# Editing a nanobody against TNF alpha induced protein 2

The surface this nanobody covered on TNF alpha induced protein 2, from Boreoeutheria, was mostly helical, with aliphatic and aromatic side chains lying among charged ones. All structures and outcomes here were computed, so they are predictions of binding rather than measurements.

Target sequence: MHAHVSRSCLAPAPRTPGFKASRAGRELPPPPTVRAHSASPPPPQELMEAVHLHLVKEYIVRLSKRSLVLKTSEQQQQLAGHIQASADLIQRFCTQNGSPAAWLHHALPKLAEIIRLQDPSAIKIEVATYATWYPDFSKGHLSAILAIKGNLSSSEVKSIRSILDVSTGTHEPFKSLFSLIKVG

Starting nanobody: QVQLQESGGGLVQAGGSLRLSCAASGHTSSLIRMGWFRQAPGKEREFVGAISLPLGITSYADSVKDRFTISRDNAKNTVYLEMNNLKPEDTAVYYCAAEDKRFRGTPPNEDSFYWGQGTQVTVSS

Here is the predicted structure of the unmutated complex.
Amino acid sequence: MHAHVSRSCLAPAPRTPGFKASRAGRELPPPPTVRAHSASPPPPQELMEAVHLHLVKEYIVRLSKRSLVLKTSEQQQQLAGHIQASADLIQRFCTQNGSPAAWLHHALPKLAEIIRLQDPSAIKIEVATYATWYPDFSKGHLSAILAIKGNLSSSEVKSIRSILDVSTGTHEPFKSLFSLIKVG
Amino acid sequence: QVQLQESGGGLVQAGGSLRLSCAASGHTSSLIRMGWFRQAPGKEREFVGAISLPLGITSYADSVKDRFTISRDNAKNTVYLEMNNLKPEDTAVYYCAAEDKRFRGTPPNEDSFYWGQGTQVTVSS
Repeated sequence: MHAHVSRSCLAPAPRTPGFKASRAGRELPPPPTVRAHSASPPPPQELMEAVHLHLVKEYIVRLSKRSLVLKTSEQQQQLAGHIQASADLIQRFCTQNGSPAAWLHHALPKLAEIIRLQDPSAIKIEVATYATWYPDFSKGHLSAILAIKGNLSSSEVKSIRSILDVSTGTHEPFKSLFSLIKVG
Repeated sequence: QVQLQESGGGLVQAGGSLRLSCAASGHTSSLIRMGWFRQAPGKEREFVGAISLPLGITSYADSVKDRFTISRDNAKNTVYLEMNNLKPEDTAVYYCAAEDKRFRGTPPNEDSFYWGQGTQVTVSS
């Protein structure tokens, strides 16, 4: 509970099993389709937005596919710290290189917070906020993240998932993040 | 663009009760969460509790669970903190905070909340 507010600043994560500290060095240049269709490269902002999205997306994909189960609050807090540190590196790299994608700023930090929180009611509140900011975040995506939290009961997981049944009902345009992410 | 005004603080004896209010004004239609934080002298600001405005779900810090209750009135722009069975360690400046869905673009190292000015609560033994 303490981590939600007092210092959202993460202590640097100690060696957290199952996830690497940063993916920035592994991410690749723009998608081939950009190069296949253009006689000249896109403006740097479009390139950097694509790189920024790719880094965030691939991080979430790897987090979701690891079948990682952490049974203690301490392990979950360590992973959340690791995710936050990685988010800071990605954010710093992309912003310094001109990424205009402010909408991606909280994609990883908010997932880290969902993993850190222990109180099911606090988790529900964060999930509700996250779904407002990323409307393509689905029950499948949420289940993949909650599966990491090995100390949640089946009834708690079901209760948290039901938050996504409270749709906004708006069809406002939004940029795709989670629509690009397949979960098992 | 949102202003938060706390009220209801004061001096109370241990075991007593107080009700704090937080009135939000300005462009409040995009607020998604309101909550309470407190800061005792020489300590870091700590979470007390929050309420999701769309859902009405509340959460609390362990130290105040079962003694404090967050609610909102019919006007939807005011949130309350009802504090019961107060203890000397509850002595602090209590701050209201609100989260706005427009803060999605806020850099991770900045506060994502509007903050009130705070109201003093003093619990004498």

Residues are numbered sequentially along each chain, not by an antibody scheme. At the start, the binder's CDR2 lay against the target's S121 to A128, CDR1 reached E126 and T129, and CDR3 spread over W103, H105, H106 and W133.

## Step 1: I57→P and D100→N

Together, I57→P and D100→N were predicted to be strongly unfavorable for binding. In CDR2, I57 had rested on the target's S121, K124 and I125, while D100 in CDR3 only grazed target W133. The variant could not be placed reliably, and the two effects could not be separated.

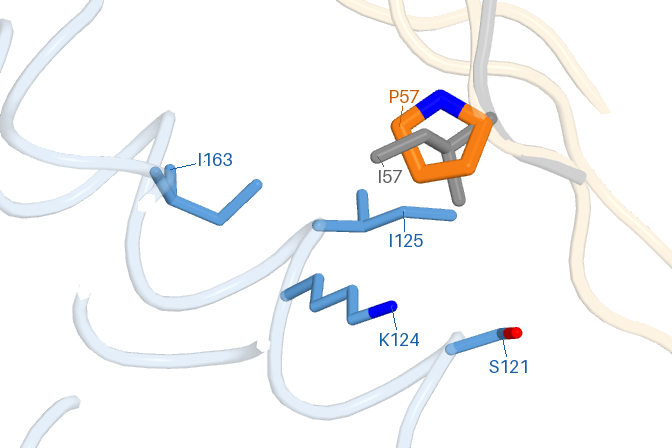
I57→P overlaid on the earlier pose, with the old side chain gray, the new one orange, and target S121, K124, I125 and I163 blue. In every panel, a dashed line is a polar contact in that particular model; the text follows the consensus of the predictions, so the two can differ.

## Step 2: I57→V

The I57→V variant was predicted to bind far less strongly than the best design so far, still the starting one. No dependable pose emerged. Valine is just one carbon shorter, which suggests that the patch around target K124 and I125 needed isoleucine's reach.

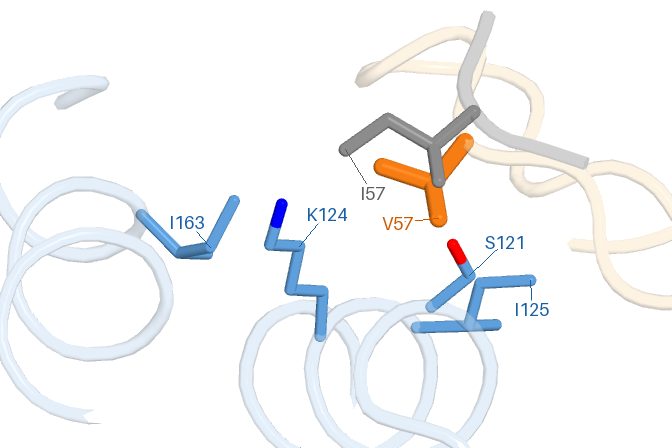
I57→V overlaid on the earlier pose beside target S121, K124, I125 and I163.

## Step 3: S59→T, K101→P and T106→V

With S59→T, K101→P and T106→V, the modelled complex formed far less readily. S59 had sat against target S121 and A122, and K101 and T106 had made backbone hydrogen bonds to target W133 and H106. Proline lacks an amide hydrogen and may have distorted CDR3, but without a reliable pose or separate variants, the cause stayed open.

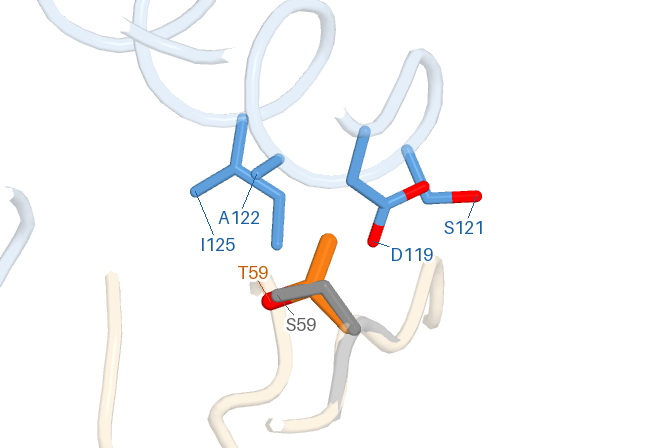
S59→T overlaid on the earlier pose beside target D119, S121, A122 and I125.

## Step 4: D100→N and G105→R

Against the best design so far, the predicted binding of the D100→N, G105→R variant was judged far worse. N100 still brushed target W133, but R105 lost glycine's backbone hydrogen bond to target H105 and found no lasting partner. The binder shifted, breaking the hydrogen bonds from its K101 and R104 to target W133. Either edit could have been responsible.

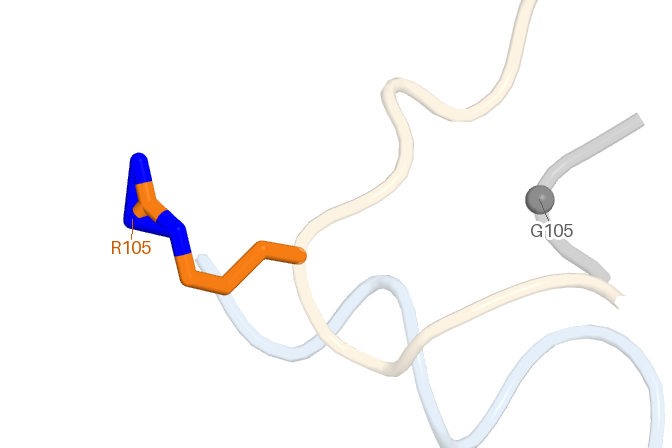
G105→R with the old binder overlaid on the new pose and no target residue close enough to draw.

## Step 5: D100→V

D100→V alone was strongly unfavorable for predicted binding and left no convincing pose. The aspartate's marginal contact with target W133 does not explain this; perhaps it helped shape CDR3 in this design.

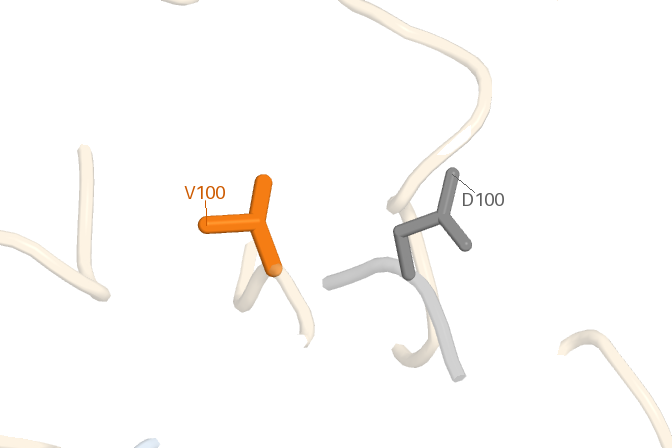
D100→V, with no target residue close enough to draw.

## Step 6: L55→P

The L55→P variant was expected to bind far more weakly, and it could not be positioned with confidence. L55 in CDR2 had covered a hydrophobic patch of target A128, I163 and V166. Proline probably both shortened that reach and constrained the loop, so the starting design remained in place.

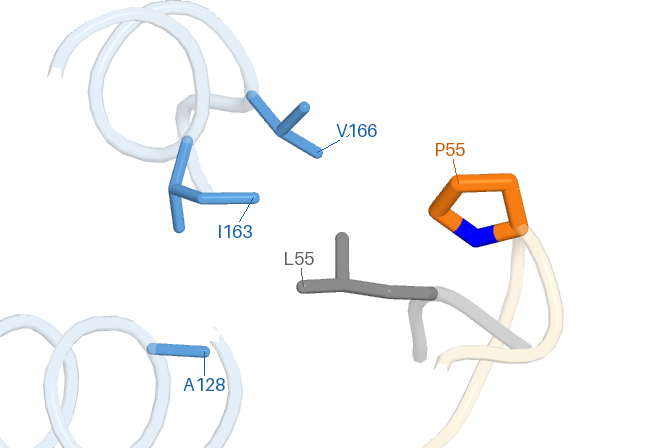
L55→P overlaid on the earlier pose beside target A128, I163 and V166.

## Step 7: S52→F and S112→D

Upon S52→F and S112→D, the modelled complex formed more readily, and both edits were carried forward. In CDR2, serine had packed only against target I125, whereas phenylalanine also covered A128, T129 and T168. D112 in CDR3 merely skimmed target S8 and H106. The binder moved, giving up some contacts while its framework K65 gained a salt bridge to target D119. The ring looked the likelier contributor, though this step did not isolate it.

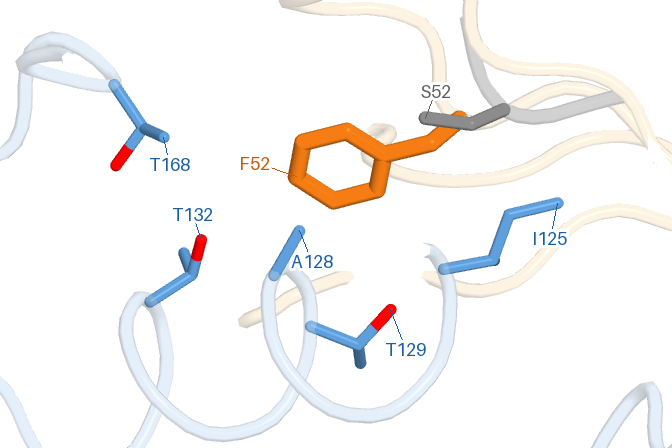
S52→F beside target I125, A128, T129, T132 and T168.

## Step 8: G105→W

Compared with that new design, the G105→W variant was judged better in predicted binding and was kept. Glycine had by now only grazed target A102 and W103, while the indole packed against W103, plausibly burying more aromatic surface. As the pose adjusted, the binder's R104 lost contacts with target W103, W133 and Y134, but both it and K101 formed salt bridges with target E172.

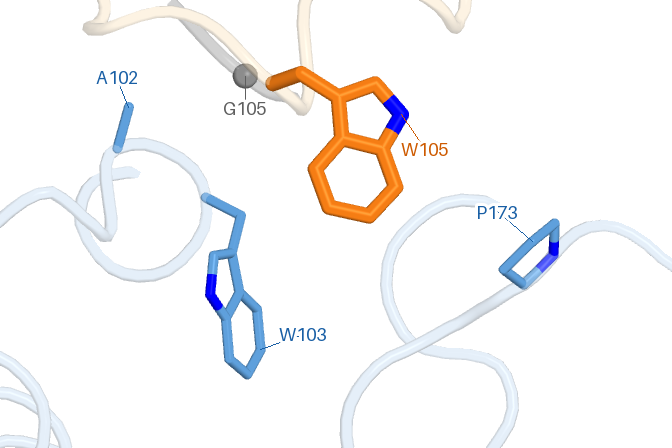
G105→W beside target A102, W103 and P173.

## Step 9: R33→Y

R33→Y came out as strongly unfavorable in the prediction, with no trustworthy pose. This CDR1 arginine had packed against target L10, I125 and T129 and paired with E126, despite the like charge of target K110 nearby. Tyrosine cannot form that salt bridge, and its rigid ring may also have fitted poorly.

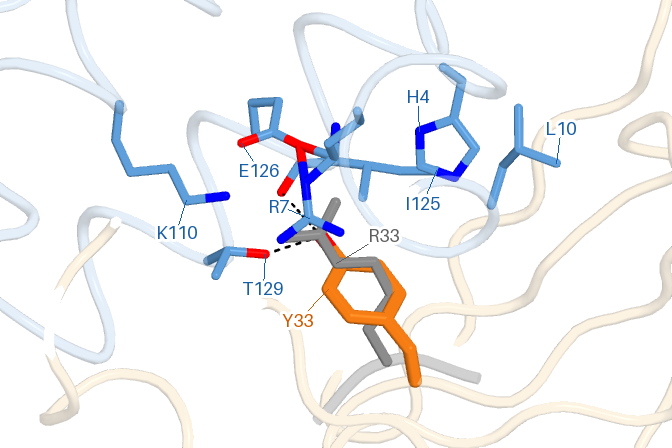
R33→Y among target L10, K110, I125, E126 and T129.

## Step 10: R33→K, P54→K and I57→L

The variant with R33→K, P54→K and I57→L was predicted to bind more strongly and became the best design so far. K33 gave up arginine's packing but kept the salt bridge to target E126, and it no longer crowded target K110. K54 retained proline's contact with target T168 and added a hydrogen bond to the backbone of S167. L57 stayed on target K124 and traded I125 for I163. Less repulsion and the added bond may both have helped.

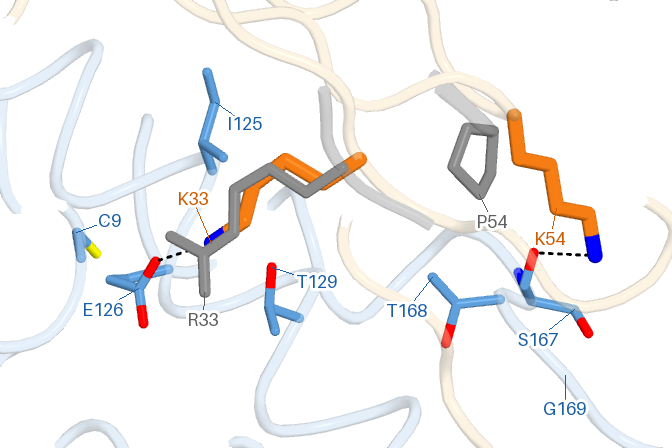
R33→K and P54→K near target E126, T129, S167 and T168.

## Step 11: I51→M, P108→T and F113→Y

With I51→M, P108→T and F113→Y, the modelled complex formed about as readily, and the edits were dropped. Positions 51 and 113 lost faint contacts with target I125 and P14. P108 had packed on target H105 and H106, whereas threonine only brushed H106, so that packing seemed dispensable in this combination.

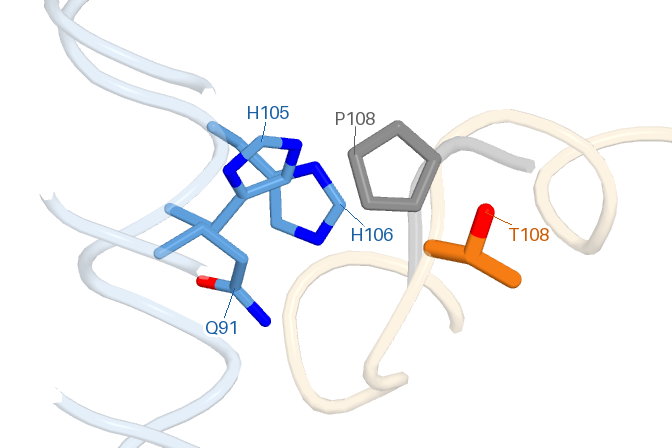
P108→T beside target Q91, H105 and H106.

## Step 12: F52→G

Set against the best design so far, the F52→G variant was judged worse in predicted binding. The ring had covered target I125 and A128, but glycine scarcely reached I125, and the binder's L57 slipped off target I163. This isolated position 52 and supported the idea that its hydrophobic bulk mattered.

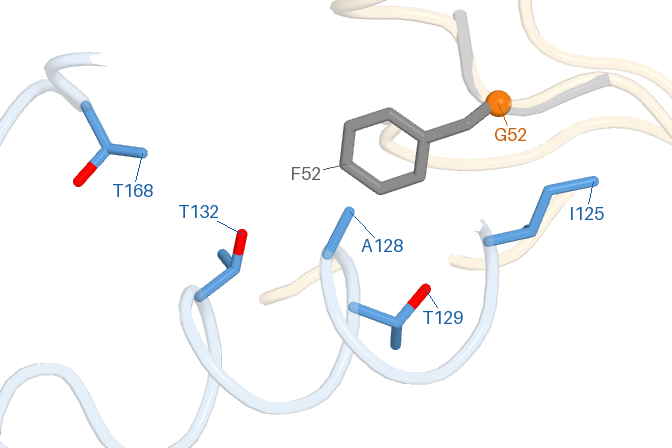
F52→G beside target I125, A128, T129, T132 and T168.

## Step 13: L57→I

The reversion L57→I had essentially no predicted effect, and leucine stayed. Isoleucine held target K124 and returned from I163 to I125. Either isomer seemed to suit this patch, which suggests that the gain in step 10 came from one or both lysines.

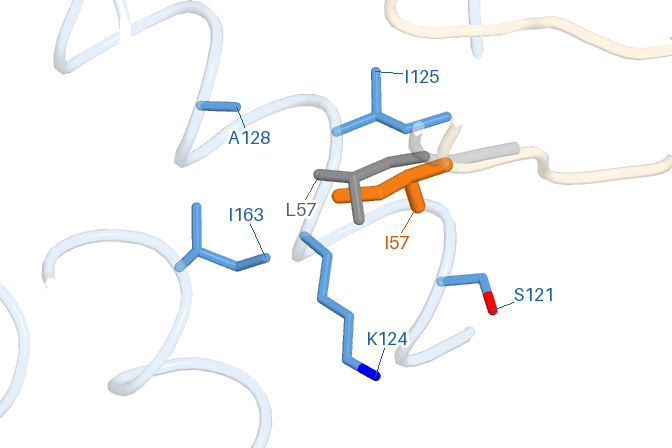
L57→I beside target K124, I125 and I163.

## Step 14: P107→L and E110→D

The P107→L, E110→D variant was expected to bind about as strongly as the best design so far, and it was not kept. In CDR3, leucine added target H105 to proline's contact with A102. E110 had had no steady partner, and aspartate only skimmed target R7. The extra packing brought no evident benefit.

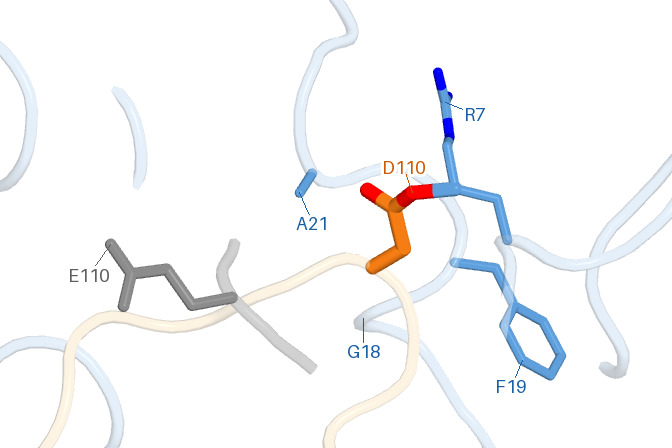
E110→D with the old binder overlaid on the new pose, near target R7, G18, F19 and A21.

## Step 15: D111→E

Upon D111→E, the complex was predicted to form about as readily, and aspartate stayed. The longer side chain lost a slight contact with target T16. Keeping the charge at this peripheral CDR3 position probably changed little.

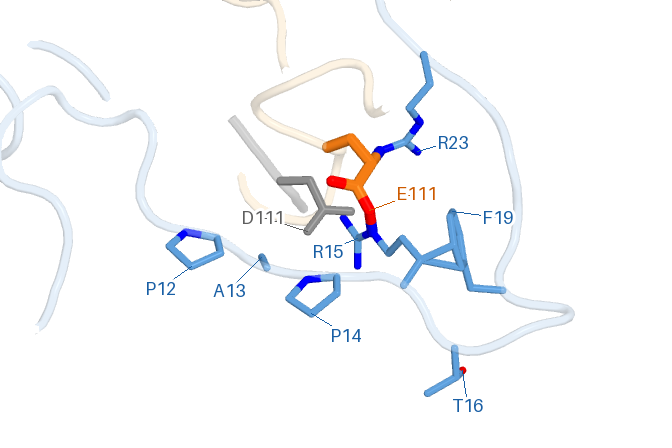
D111→E near target P14, R15, T16 and F19.

## Step 16: F113→Y

Tested alone against the best design so far, F113→Y was judged roughly equivalent in predicted binding and was dropped. Phenylalanine had grazed target P14; in a shifted pose, tyrosine packed on target F19 and K20 and hydrogen-bonded to the K20 backbone. These contacts were absent in step 11, so this end of the target may offer no fixed foothold.

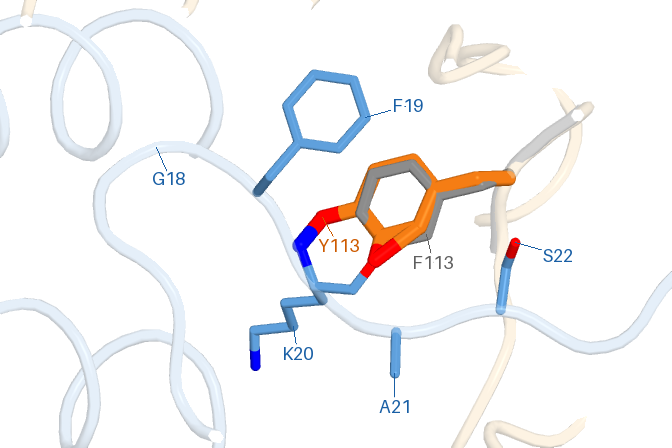
F113→Y with the old binder overlaid on the new pose, near target F19 and K20.

## Step 17: R104→Y

R104→Y had no appreciable effect on predicted binding, and arginine stayed. It had packed on target W133 and hydrogen-bonded to its backbone. Tyrosine lay against target W103, W133 and Y134 and bonded to the backbone of K175 instead, apparently an even exchange.

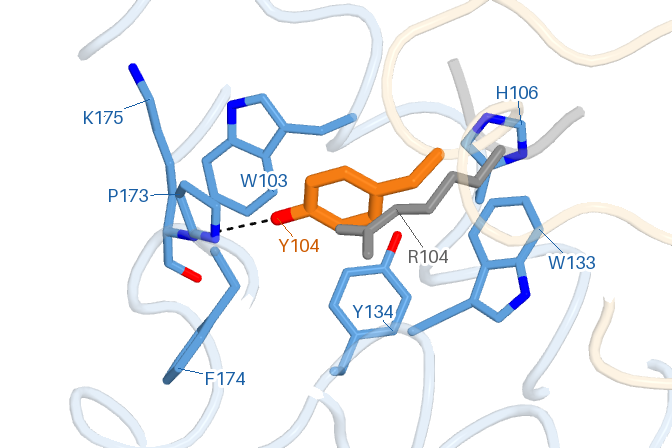
R104→Y among target W103, W133, Y134 and K175.

## Step 18: D100→Y, P107→L and D111→A

The variant with D100→Y, P107→L and D111→A was predicted to bind about as strongly, and it was not adopted. The new residues only brushed target W133, A102 and S22, respectively. The binder's I32 gained packing on target T129 and W133 while its F103 and R104 lost theirs on W133, perhaps balancing out. Unlike in step 5, replacing D100 was tolerated here.

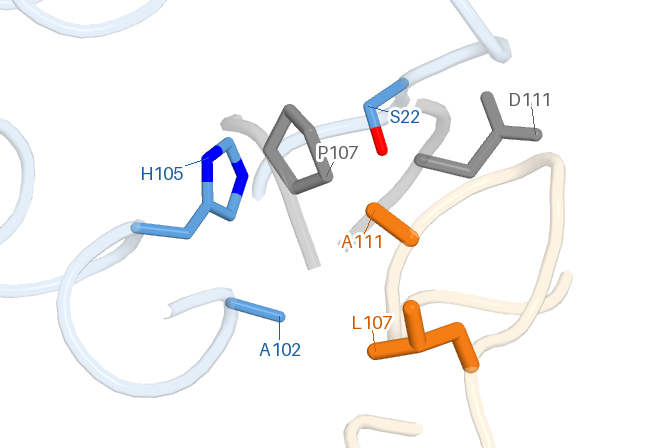
P107→L and D111→A with the old binder overlaid on the new pose, near target S22, A102 and H105.

## What this target wants from a binder

The best design overall came from step 10 and carried R33→K, S52→F, P54→K, I57→L, G105→W and S112→D. Its predicted binding was far better than at the start, with a confidently modelled interface.

Final nanobody: QVQLQESGGGLVQAGGSLRLSCAASGHTSSLIKMGWFRQAPGKEREFVGAIFLKLGLTSYADSVKDRFTISRDNAKNTVYLEMNNLKPEDTAVYYCAAEDKRFRWTPPNEDDFYWGQGTQVTVSS

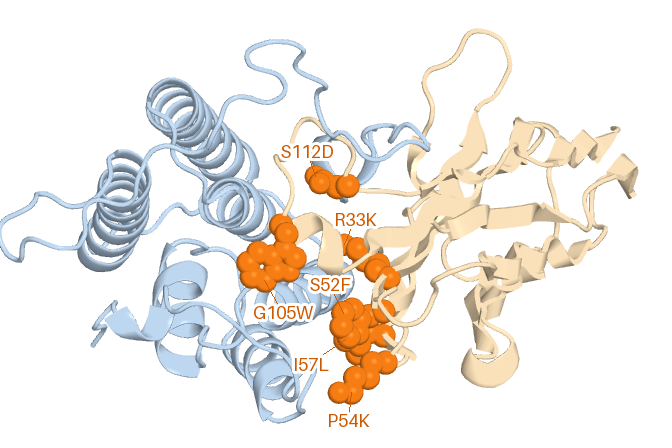
The final complex, with the target pale blue, the binder pale orange and the changed side chains as orange spheres.

The predictions favored hydrophobic bulk in CDR2: phenylalanine at 52 over target I125 and A128, leucine at 55 against V166, and leucine or isoleucine at 57 beside K124. In CDR3 they favored tryptophan at 105 against target W103, and accepted arginine or tyrosine at 104 against W133.

Polar contacts framed this packing. The favored design kept a positive charge at 33 for target E126, with lysine at 54 reaching the S167 backbone. Its K65, E99 and K101 paired with target D119, K110 and E172, and its F103 and T106 made backbone hydrogen bonds to target H106, though these contacts were not tested singly.

The predictions argued against shrinking 52 or 57, proline at 55, tyrosine at 33 and, at least in the starting design, valine at 100. Later edits from 107 to 113 brought no predicted gain, even when they added contacts.